Designing a nanobody against the RelE toxin

A glutamate on a loop of RelE, an addiction module toxin from Enterobacterales, sits cradled in hydrogen bonds from the backbone of our starting nanobody. The rest of the site combines a hydrophobic patch with further acidic residues.

The target sequence: MGVYLTPEFDAERRRLGITDKILCKTARKVFSGLKGSQLGKFTYKRRMALPKVSERDGARSIIFFNDGEHLYFFYLYAKSSLTKKKGKEIEDAEIDIFCSIASDFIEMDESRIKALLEEKELFEVNCDE

The starting nanobody: EVQLVESGGGLVQPGGSLRLSCAASGFPFSDHAMSWVRQAPGKGLEWIGRIGARGLAYYNPSLKSLVTISRDNSKNTLYLQMNSLRAEDTATYYCAKNIDGQFSPYVDPDDYYWGQGTTVTVSS

Structure prediction before any mutation:
């Protein structure tokens, strides 16, 4: 089982100071069954620890995962930055978008994953150490 | 300064096809994901899709059969190919860059640099 990131997730997590160690800790929890809130098929919302000021909430990640397969970190947001307008944290239309993309990711075979890694459209986190 | 200039809009017949372009400048285009967004008359913004710096595209599932996003990094140009157009596809189409580099299927105007838009009218 591999741990992968999209380029946008990787850029944002580096900006927020989320290290590979934090990602690997989260991945181990997901692999053990602690997947977070299920938004739809293969699609989960999981809390991410941040160093933060007192008035800020922590971050959330959208992950794609099927049991016994690879884990993909797709989208990263701070709770305070998502809902400038009131209502749901994530709207139903946005959930539909995430779930459509999740299906595409889960259906990728190894040759497609390798191609995306070579194209730098996907990155791998080494969690064996 | 980020600048995005859309072109290629106009009048097209139902069932027709159209290719929109977006010329980008003021940032390292080849390092950034880009988005297309549209707004039909009297409607809100609708996210069309995103293409990564190297060509991986994600689409709004409601539009996925209609559109293809592509880019030419040597020309700093983003493209939107639209096929089998219908009257409901009449809209202003915007090229957009997320301000902080973060991909989001949300369309919050404050999170993007926007072009001026190009208008597509699908009518007999």
């Amino acid at each position: 089982m591999g741990v992968y990131l999209t380029p946008e997730f990787d850029a944002e997590r580096r900006r927020l100071g989320i290290t590979d160690k934090i990602l690997c800790k989260t991945a181990r929890k997901v692999f053990s069954g602690l997947k977070g809130s299920q938004l739809g098929k293969f699609t989960y919302k999981r809390r991410m620890a941040l160093p933060k000021v007192s008035e800020r909430d922590g971050a959330r990640s959208i992950i794609f995962f099927n049991d016994g397969e690879h884990l993909y970190f797709f989208y990263l947001y701070a709770k305070s930055s998502l809902t400038k307008k009131k209502g749901k944290e994530i709207e139903d239309a946005e959930i539909d978008i995430f779930c459509s993309i999740a299906s595409d990711f889960i259906e990728m075979d190894e040759s497609r994953i390798k191609a995306l890694l070579e194209e730098k459209e996907l990155f791998e986190v080494n969690c064996d150490e | 300064e980020v600048q995005l200039v859309e072109s290629g809009g106009g009048l097209v017949q139902p069932g027709g096809s159209l290719r929109l372009s977006c010329a980008a400048s003021g940032f390292p285009f080849s390092d950034h994901a880009m988005s297309w967004v549209r707004q039909a008359p009297g409607k809100g913004l609708e996210w069309i899709g995103r293409i990564g710096a190297r060509g991986l595209a994600y689409y709004n599932p409601s539009l996925k059969s209609l559109v293809t996003i592509s880019r030419d990094n040597s020309k700093n140009t983003l493209y939107l190919q639209m096929n089998s157009l219908r009257a409901e596809d009449t809209a202003t189409y915007y090229c957009a860059k997320n301000i902080d580099g973060q991909f989001s299927p949300y369309v919050d105007p404050d999170d993007y640099y926007w072009g001026q838009g190009t208008t597509v009218t699908v009518s007999s």

Every structure and binding outcome here is a computational prediction, and none comes from an assay. Numbering runs sequentially along each chain, not by an antibody scheme.

That glutamate is target E121, held by R54, G55 and L56 of the binder's CDR2 loop. Binder W47, Y58, F103 and P105 cover the patch, formed by target F74, I97, F98, I101 and F105. Each candidate makes swaps in the working design, the best binder so far, and is compared with it.

We begin with S104->P, at a CDR3 serine that grazes target Y75. Following this swap, the target is predicted to be bound less well. Proline still grazes Y75, while binder R54 loses target E119. The ring may restrict the loop unfavorably in this sequence, though the contacts say little.

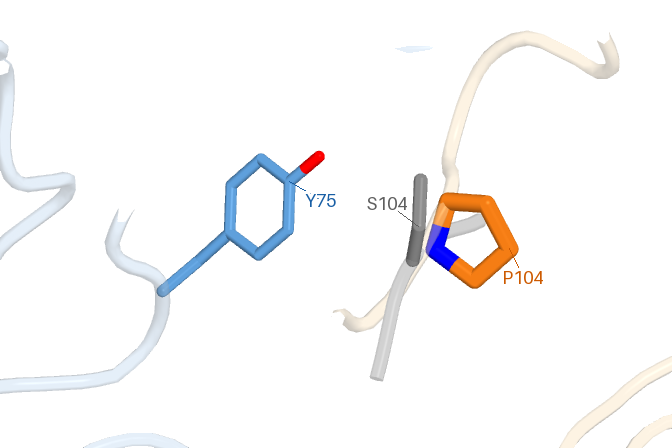
S104->P beside target Y75, with the old side chain gray, the new one orange and target residues blue. Throughout, dashed lines are the polar contacts of just the one model drawn; some don't hold up in repeat predictions, and the text doesn't count them.

In Y58->F/Q102->E/D110->G, the tyrosine rests on target F74, I101 and F105, the glutamine meets E12 and Y75, and the aspartate has no steady partner. Computed affinity decreases. Binder F58 keeps the tyrosine's contacts, but E102 loses target E12. Repulsion between the glutamates is plausible, although no swap is isolated.

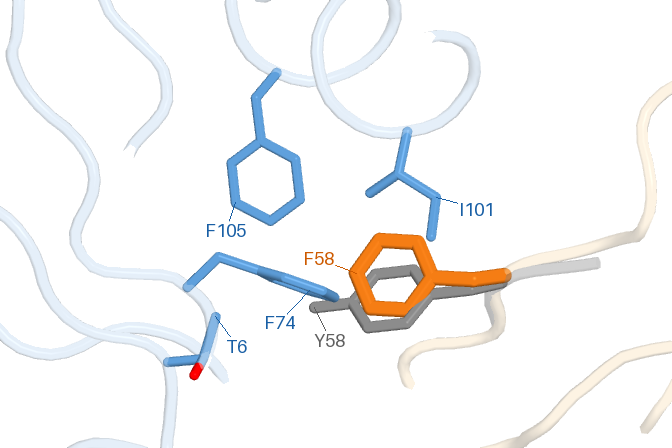
Y58->F among target T6, F74, I101 and F105.

G52->L adds a side chain where glycine only brushes target E121. The modelled grip neither tightens nor loosens appreciably, so the starting design stays. Leucine rests against E121, and binder F103 gains a backbone hydrogen bond to target E8, but these extra contacts seem to buy little.

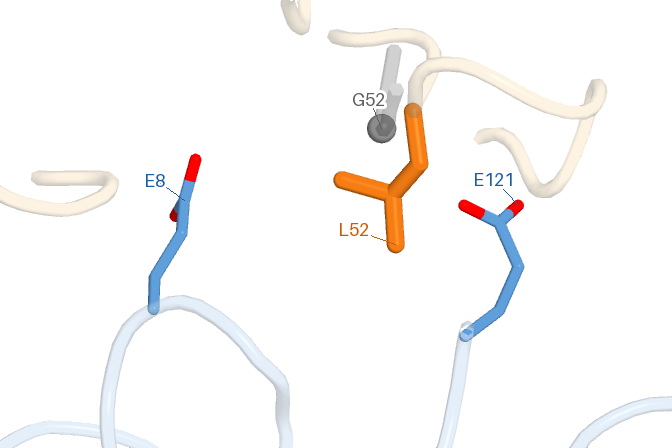
G52->L near target E8 and E121.

A33->S/R54->L/G55->P/D110->Q changes an alanine skimming target E8, the free aspartate, and CDR2 residues whose backbones bond to target E121. The target is expected to be bound far worse, and no reliable binding arrangement emerges. Proline may distort the backbone around E121, but the other swaps could contribute.

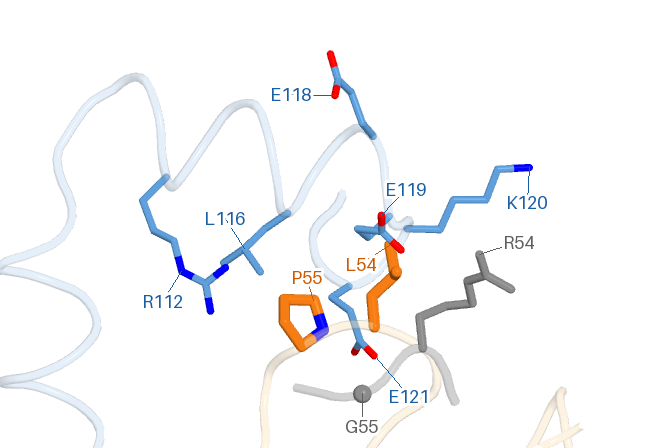
R54->L/G55->P laid onto the working design's pose, near target L116, E119 and E121.

F103->Y adds a hydroxyl to the CDR3 ring lying against target F74. Predicted affinity falls sharply, and the binder cannot be placed with confidence. A likely explanation is that this hydrophobic spot offers the hydroxyl too little room or no hydrogen-bond partner.

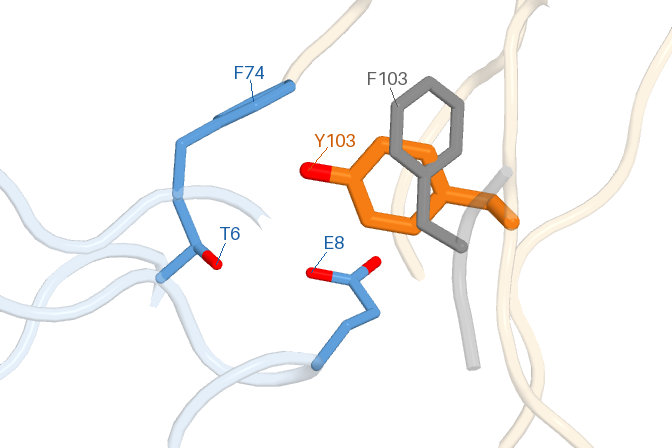
F103->Y with target T6, E8 and F74.

L56->G/F103->Y/Y106->F/D111->Y alters the binder's contacts with target L116 and E121, with F74 and with E94, respectively, plus an unengaged aspartate. The computed grip loosens greatly, leaving no dependable pose. F103->Y could account for this, though stripping away the leucine may also hurt.

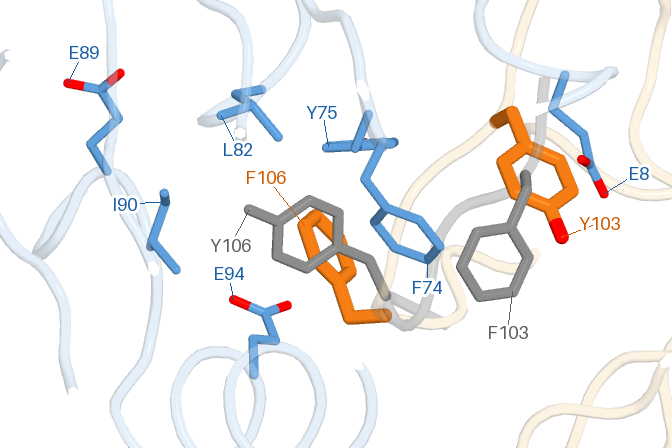
F103->Y/Y106->F laid onto the working design's pose, near target F74, Y75 and E94.

Y106->R replaces the tyrosine leaning on target E94. With this swap, the target is predicted to be bound better, and the candidate becomes the working design. Arginine keeps that contact, adds a salt bridge to E94 and hydrogen-bonds to the backbone of target E89. A long, positive side chain appears well suited to this acidic edge.

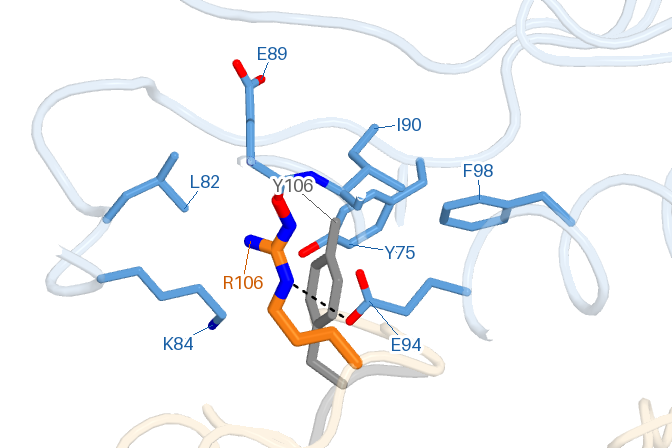
Y106->R with target E89, I90, E94 and F98.

In G52->L/A53->N/Q102->R/S104->P, the glycine and alanine brush target E121, and the glutamine skims residues including E8 and E12. The serine now hydrogen-bonds to target Y75. Modelled affinity increases, and all four swaps carry forward. Binder L52 nestles against target P7 and E121, and F103 gains Y75 and F98, although P104 gives up the serine's hydrogen bond. Better seating of F103 may explain the gain. Alone, the leucine was neutral and the proline harmful, so the surrounding sequence probably matters.

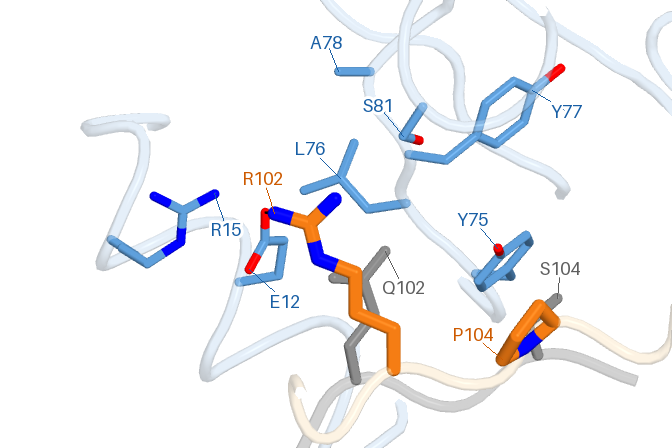
Q102->R/S104->P near target E12, Y75 and S81.

F103->P replaces a ring that now touches target F74, Y75, F98 and I101. The predicted grip becomes much looser. Proline retains only Y75, and binder L52, Y58 and R106 also lose contacts. The large aromatic ring seems to steady the wider interface.

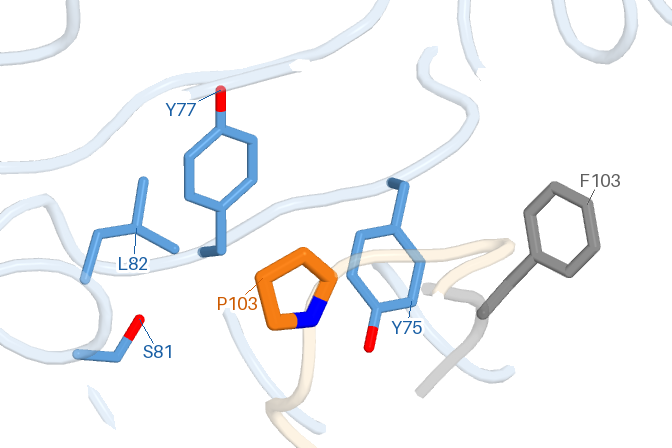
F103->P near target Y75, Y77, S81 and L82, with the old binder laid onto the new pose.

D31->K/D100->G/V107->L changes one CDR1 and two CDR3 residues, none in steady contact with the target. The target is expected to be bound better, and this becomes the working design. The new residues make no steady contact either, but binder R102 gains a salt bridge to target E94, F103 reaches I97 and P104 meets E94. Binder P105 and R106 give up some contacts. CDR3 may be settling differently, and shedding negative charge may suit the acidic site; no single swap can take the credit.

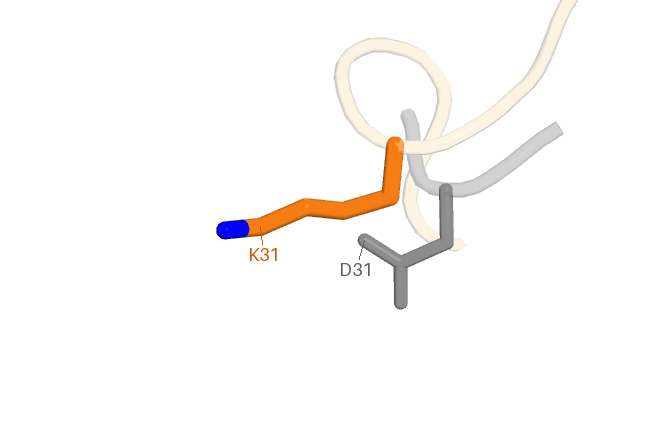
D31->K, with no target residue close enough to draw.

L52->Y/L56->F/F103->Y enlarges the leucines touching target P7, L116 and E121, along with the ring in the hydrophobic patch. Computed affinity drops steeply, with no trustworthy pose. The tyrosine at 103 is again a suspect, which leaves the effect of bulkier CDR2 residues unresolved.

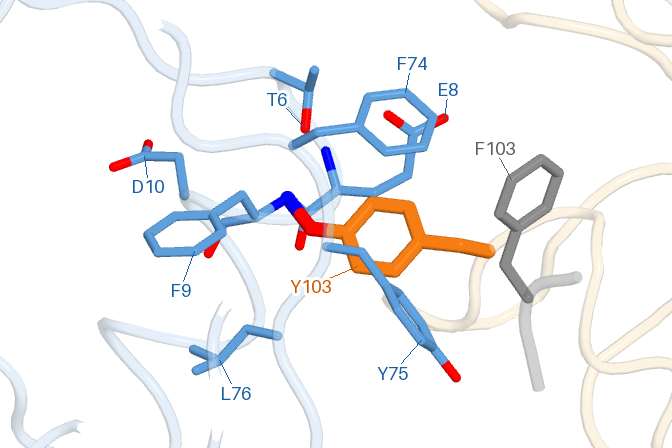
F103->Y near target E8, F74, Y75 and L76.

L56->K puts a positive charge where leucine lies against target L116 and E121. The modelled grip loosens greatly. Despite the nearby glutamates, lysine finds no steady partner, and binder N53 loses its backbone bond to E121. Leucine's hydrophobic contact probably helps hold CDR2 in place.

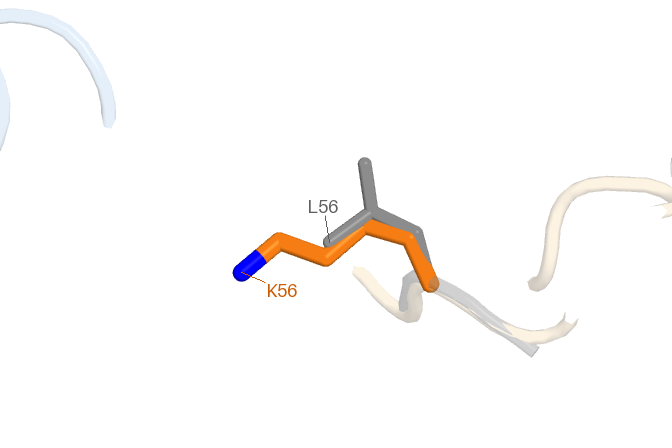
L56->K, with the old binder laid onto the new pose and no target residue close enough to draw.

R50->K/G55->A/Y58->L changes an arginine paired with target E8, a glycine grazing E121, and the tyrosine on F74, I101 and F105. The target is predicted to be bound much less well. Lysine keeps the salt bridge and alanine's backbone bonds to E121, but leucine misses target F105. Reduced hydrophobic coverage may matter, though the contacts hardly explain so large a drop.

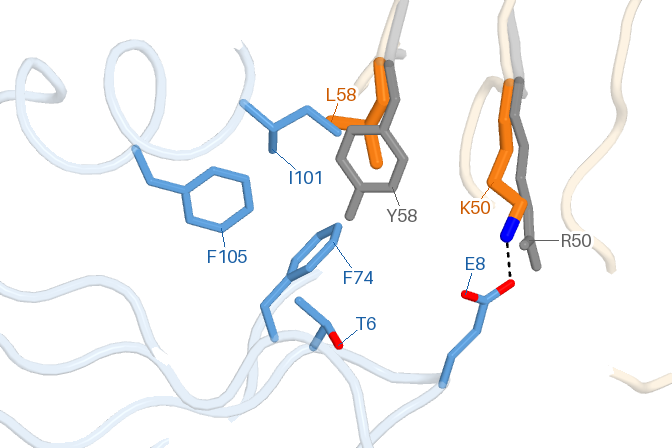
R50->K/Y58->L with target E8, F74, I101 and F105.

L52->F/Y58->F/F103->E/R106->Y changes the leucine on target P7 and E121, two rings on the patch, and an arginine bonded to target K88, E89 and E94. Expected affinity is far lower, and the binder's position is uncertain. Putting a charge into the patch while removing a salt bridge is probably costly.

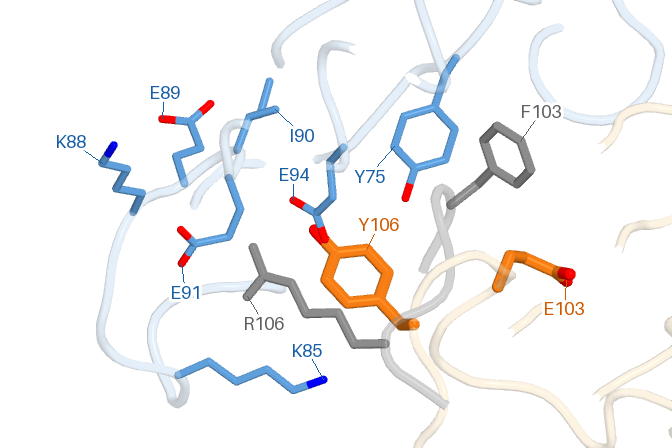
F103->E/R106->Y laid onto the working design's pose, near target Y75, K88, E89 and E94.

N53->F/R102->E/F103->Y/R106->Y replaces an asparagine whose backbone bonds to target E121, the ring in the patch, and both arginines paired with target E94. The computed grip slackens greatly, and no convincing complex forms. Besides the added hydroxyl at 103, binder E102 may repel the acidic edge.

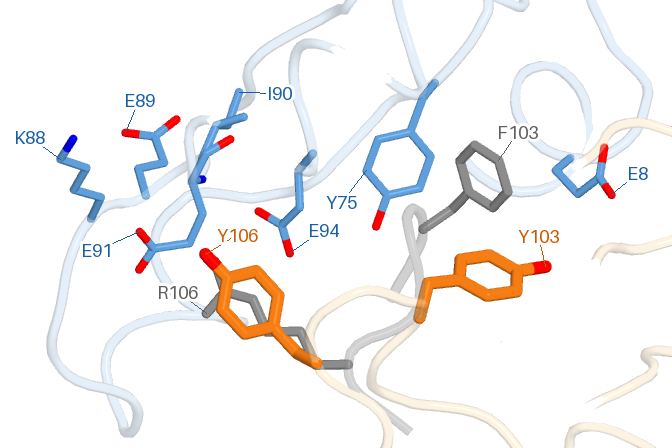
F103->Y/R106->Y laid onto the working design's pose, near target E8, Y75, E89 and E94.

In L52->D/G100->D/R102->Q/P104->S, the leucine touches target P7 and E121, the glycine is free, the arginine pairs with E94, and the proline lies on E94, I97 and F98. The target is predicted to be bound far worse, without a reliable pose. Three swaps undo accepted changes, and the fourth may set an acid against target E121.

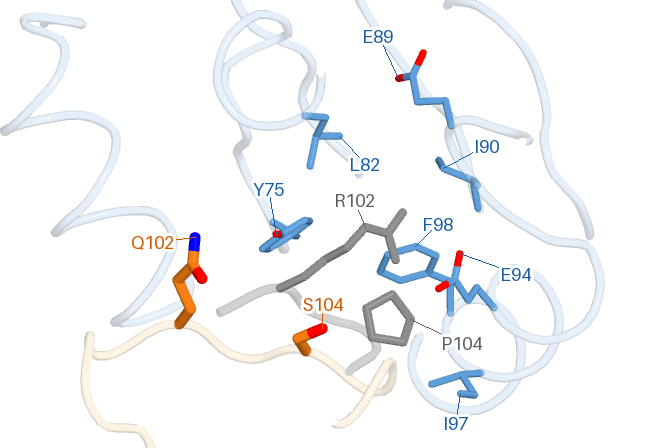
R102->Q/P104->S laid onto the working design's pose, near target L82, E94, I97 and F98.

R102->L/P104->T/R106->S changes the arginines and proline gathered around target E94. Modelled affinity decreases sharply, and the binder has no clear placement. Losing the salt bridges is a likely cause, and keeping F103 does not appear to compensate.

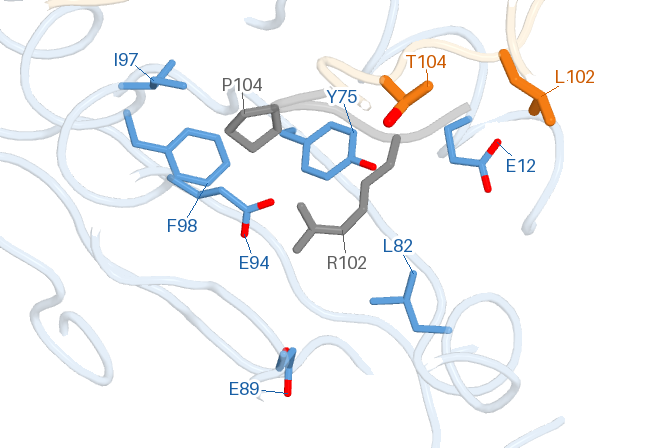
R102->L/P104->T laid onto the working design's pose, near target L82, E89, E94 and I97.

R50->D/R54->G/L56->T/F103->Y reverses the charge facing target E8, trims side chains touching L116, E119 and E121, and alters the ring in the patch. The predicted grip is far weaker, with no credible pose to inspect. F103->Y may be enough to cause this, and repulsion from E8 could add to it.

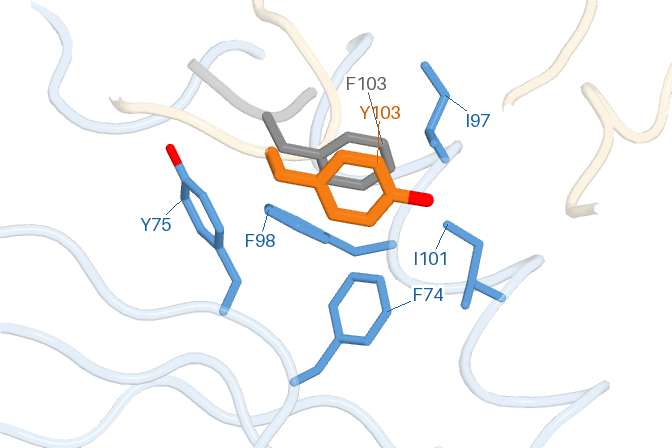
F103->Y among target F74, Y75, I97, F98 and I101.

The best design overall carries D31->K/G52->L/A53->N/D100->G/Q102->R/S104->P/Y106->R/V107->L. It is predicted to bind far better than the start, with a confidently modelled interface.

Its sequence: EVQLVESGGGLVQPGGSLRLSCAASGFPFSKHAMSWVRQAPGKGLEWIGRILNRGLAYYNPSLKSLVTISRDNSKNTLYLQMNSLRAEDTATYYCAKNIGGRFPPRLDPDDYYWGQGTTVTVSS

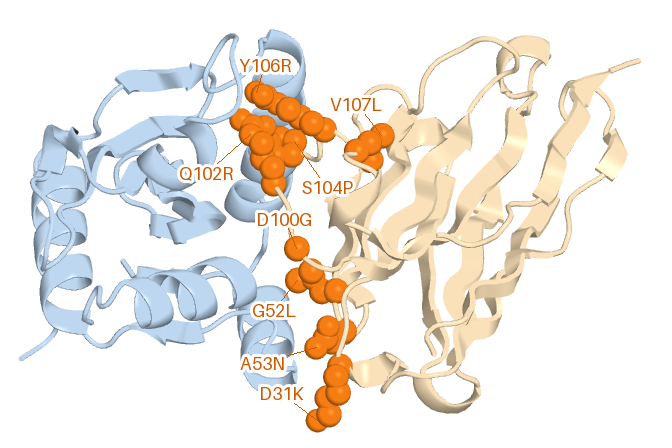
The final complex, with the target pale blue, the binder pale orange and side chains that differ from the start as orange spheres.

The predictions favor a binder that covers RelE's hydrophobic patch and meets the surrounding acids with positive charges. On the binder, that means phenylalanine at 103, supported on the patch by W47, Y58 and, in this CDR3 sequence, P104. Arginines at 102 and 106 engage target E94 and the neighboring loop backbone, while binder R50 and K64 pair with target E8 and D104. In CDR2, they favor leucine at 56 against target L116, with a backbone able to hydrogen-bond to E121.

The clearest things to avoid are tyrosine or proline at binder position 103 and lysine at 56, each damaging on its own in the models. Combined swaps also argue, less directly, against acids at 50, 52, 102 or 103, a smaller side chain at 58, and removing the CDR3 arginines.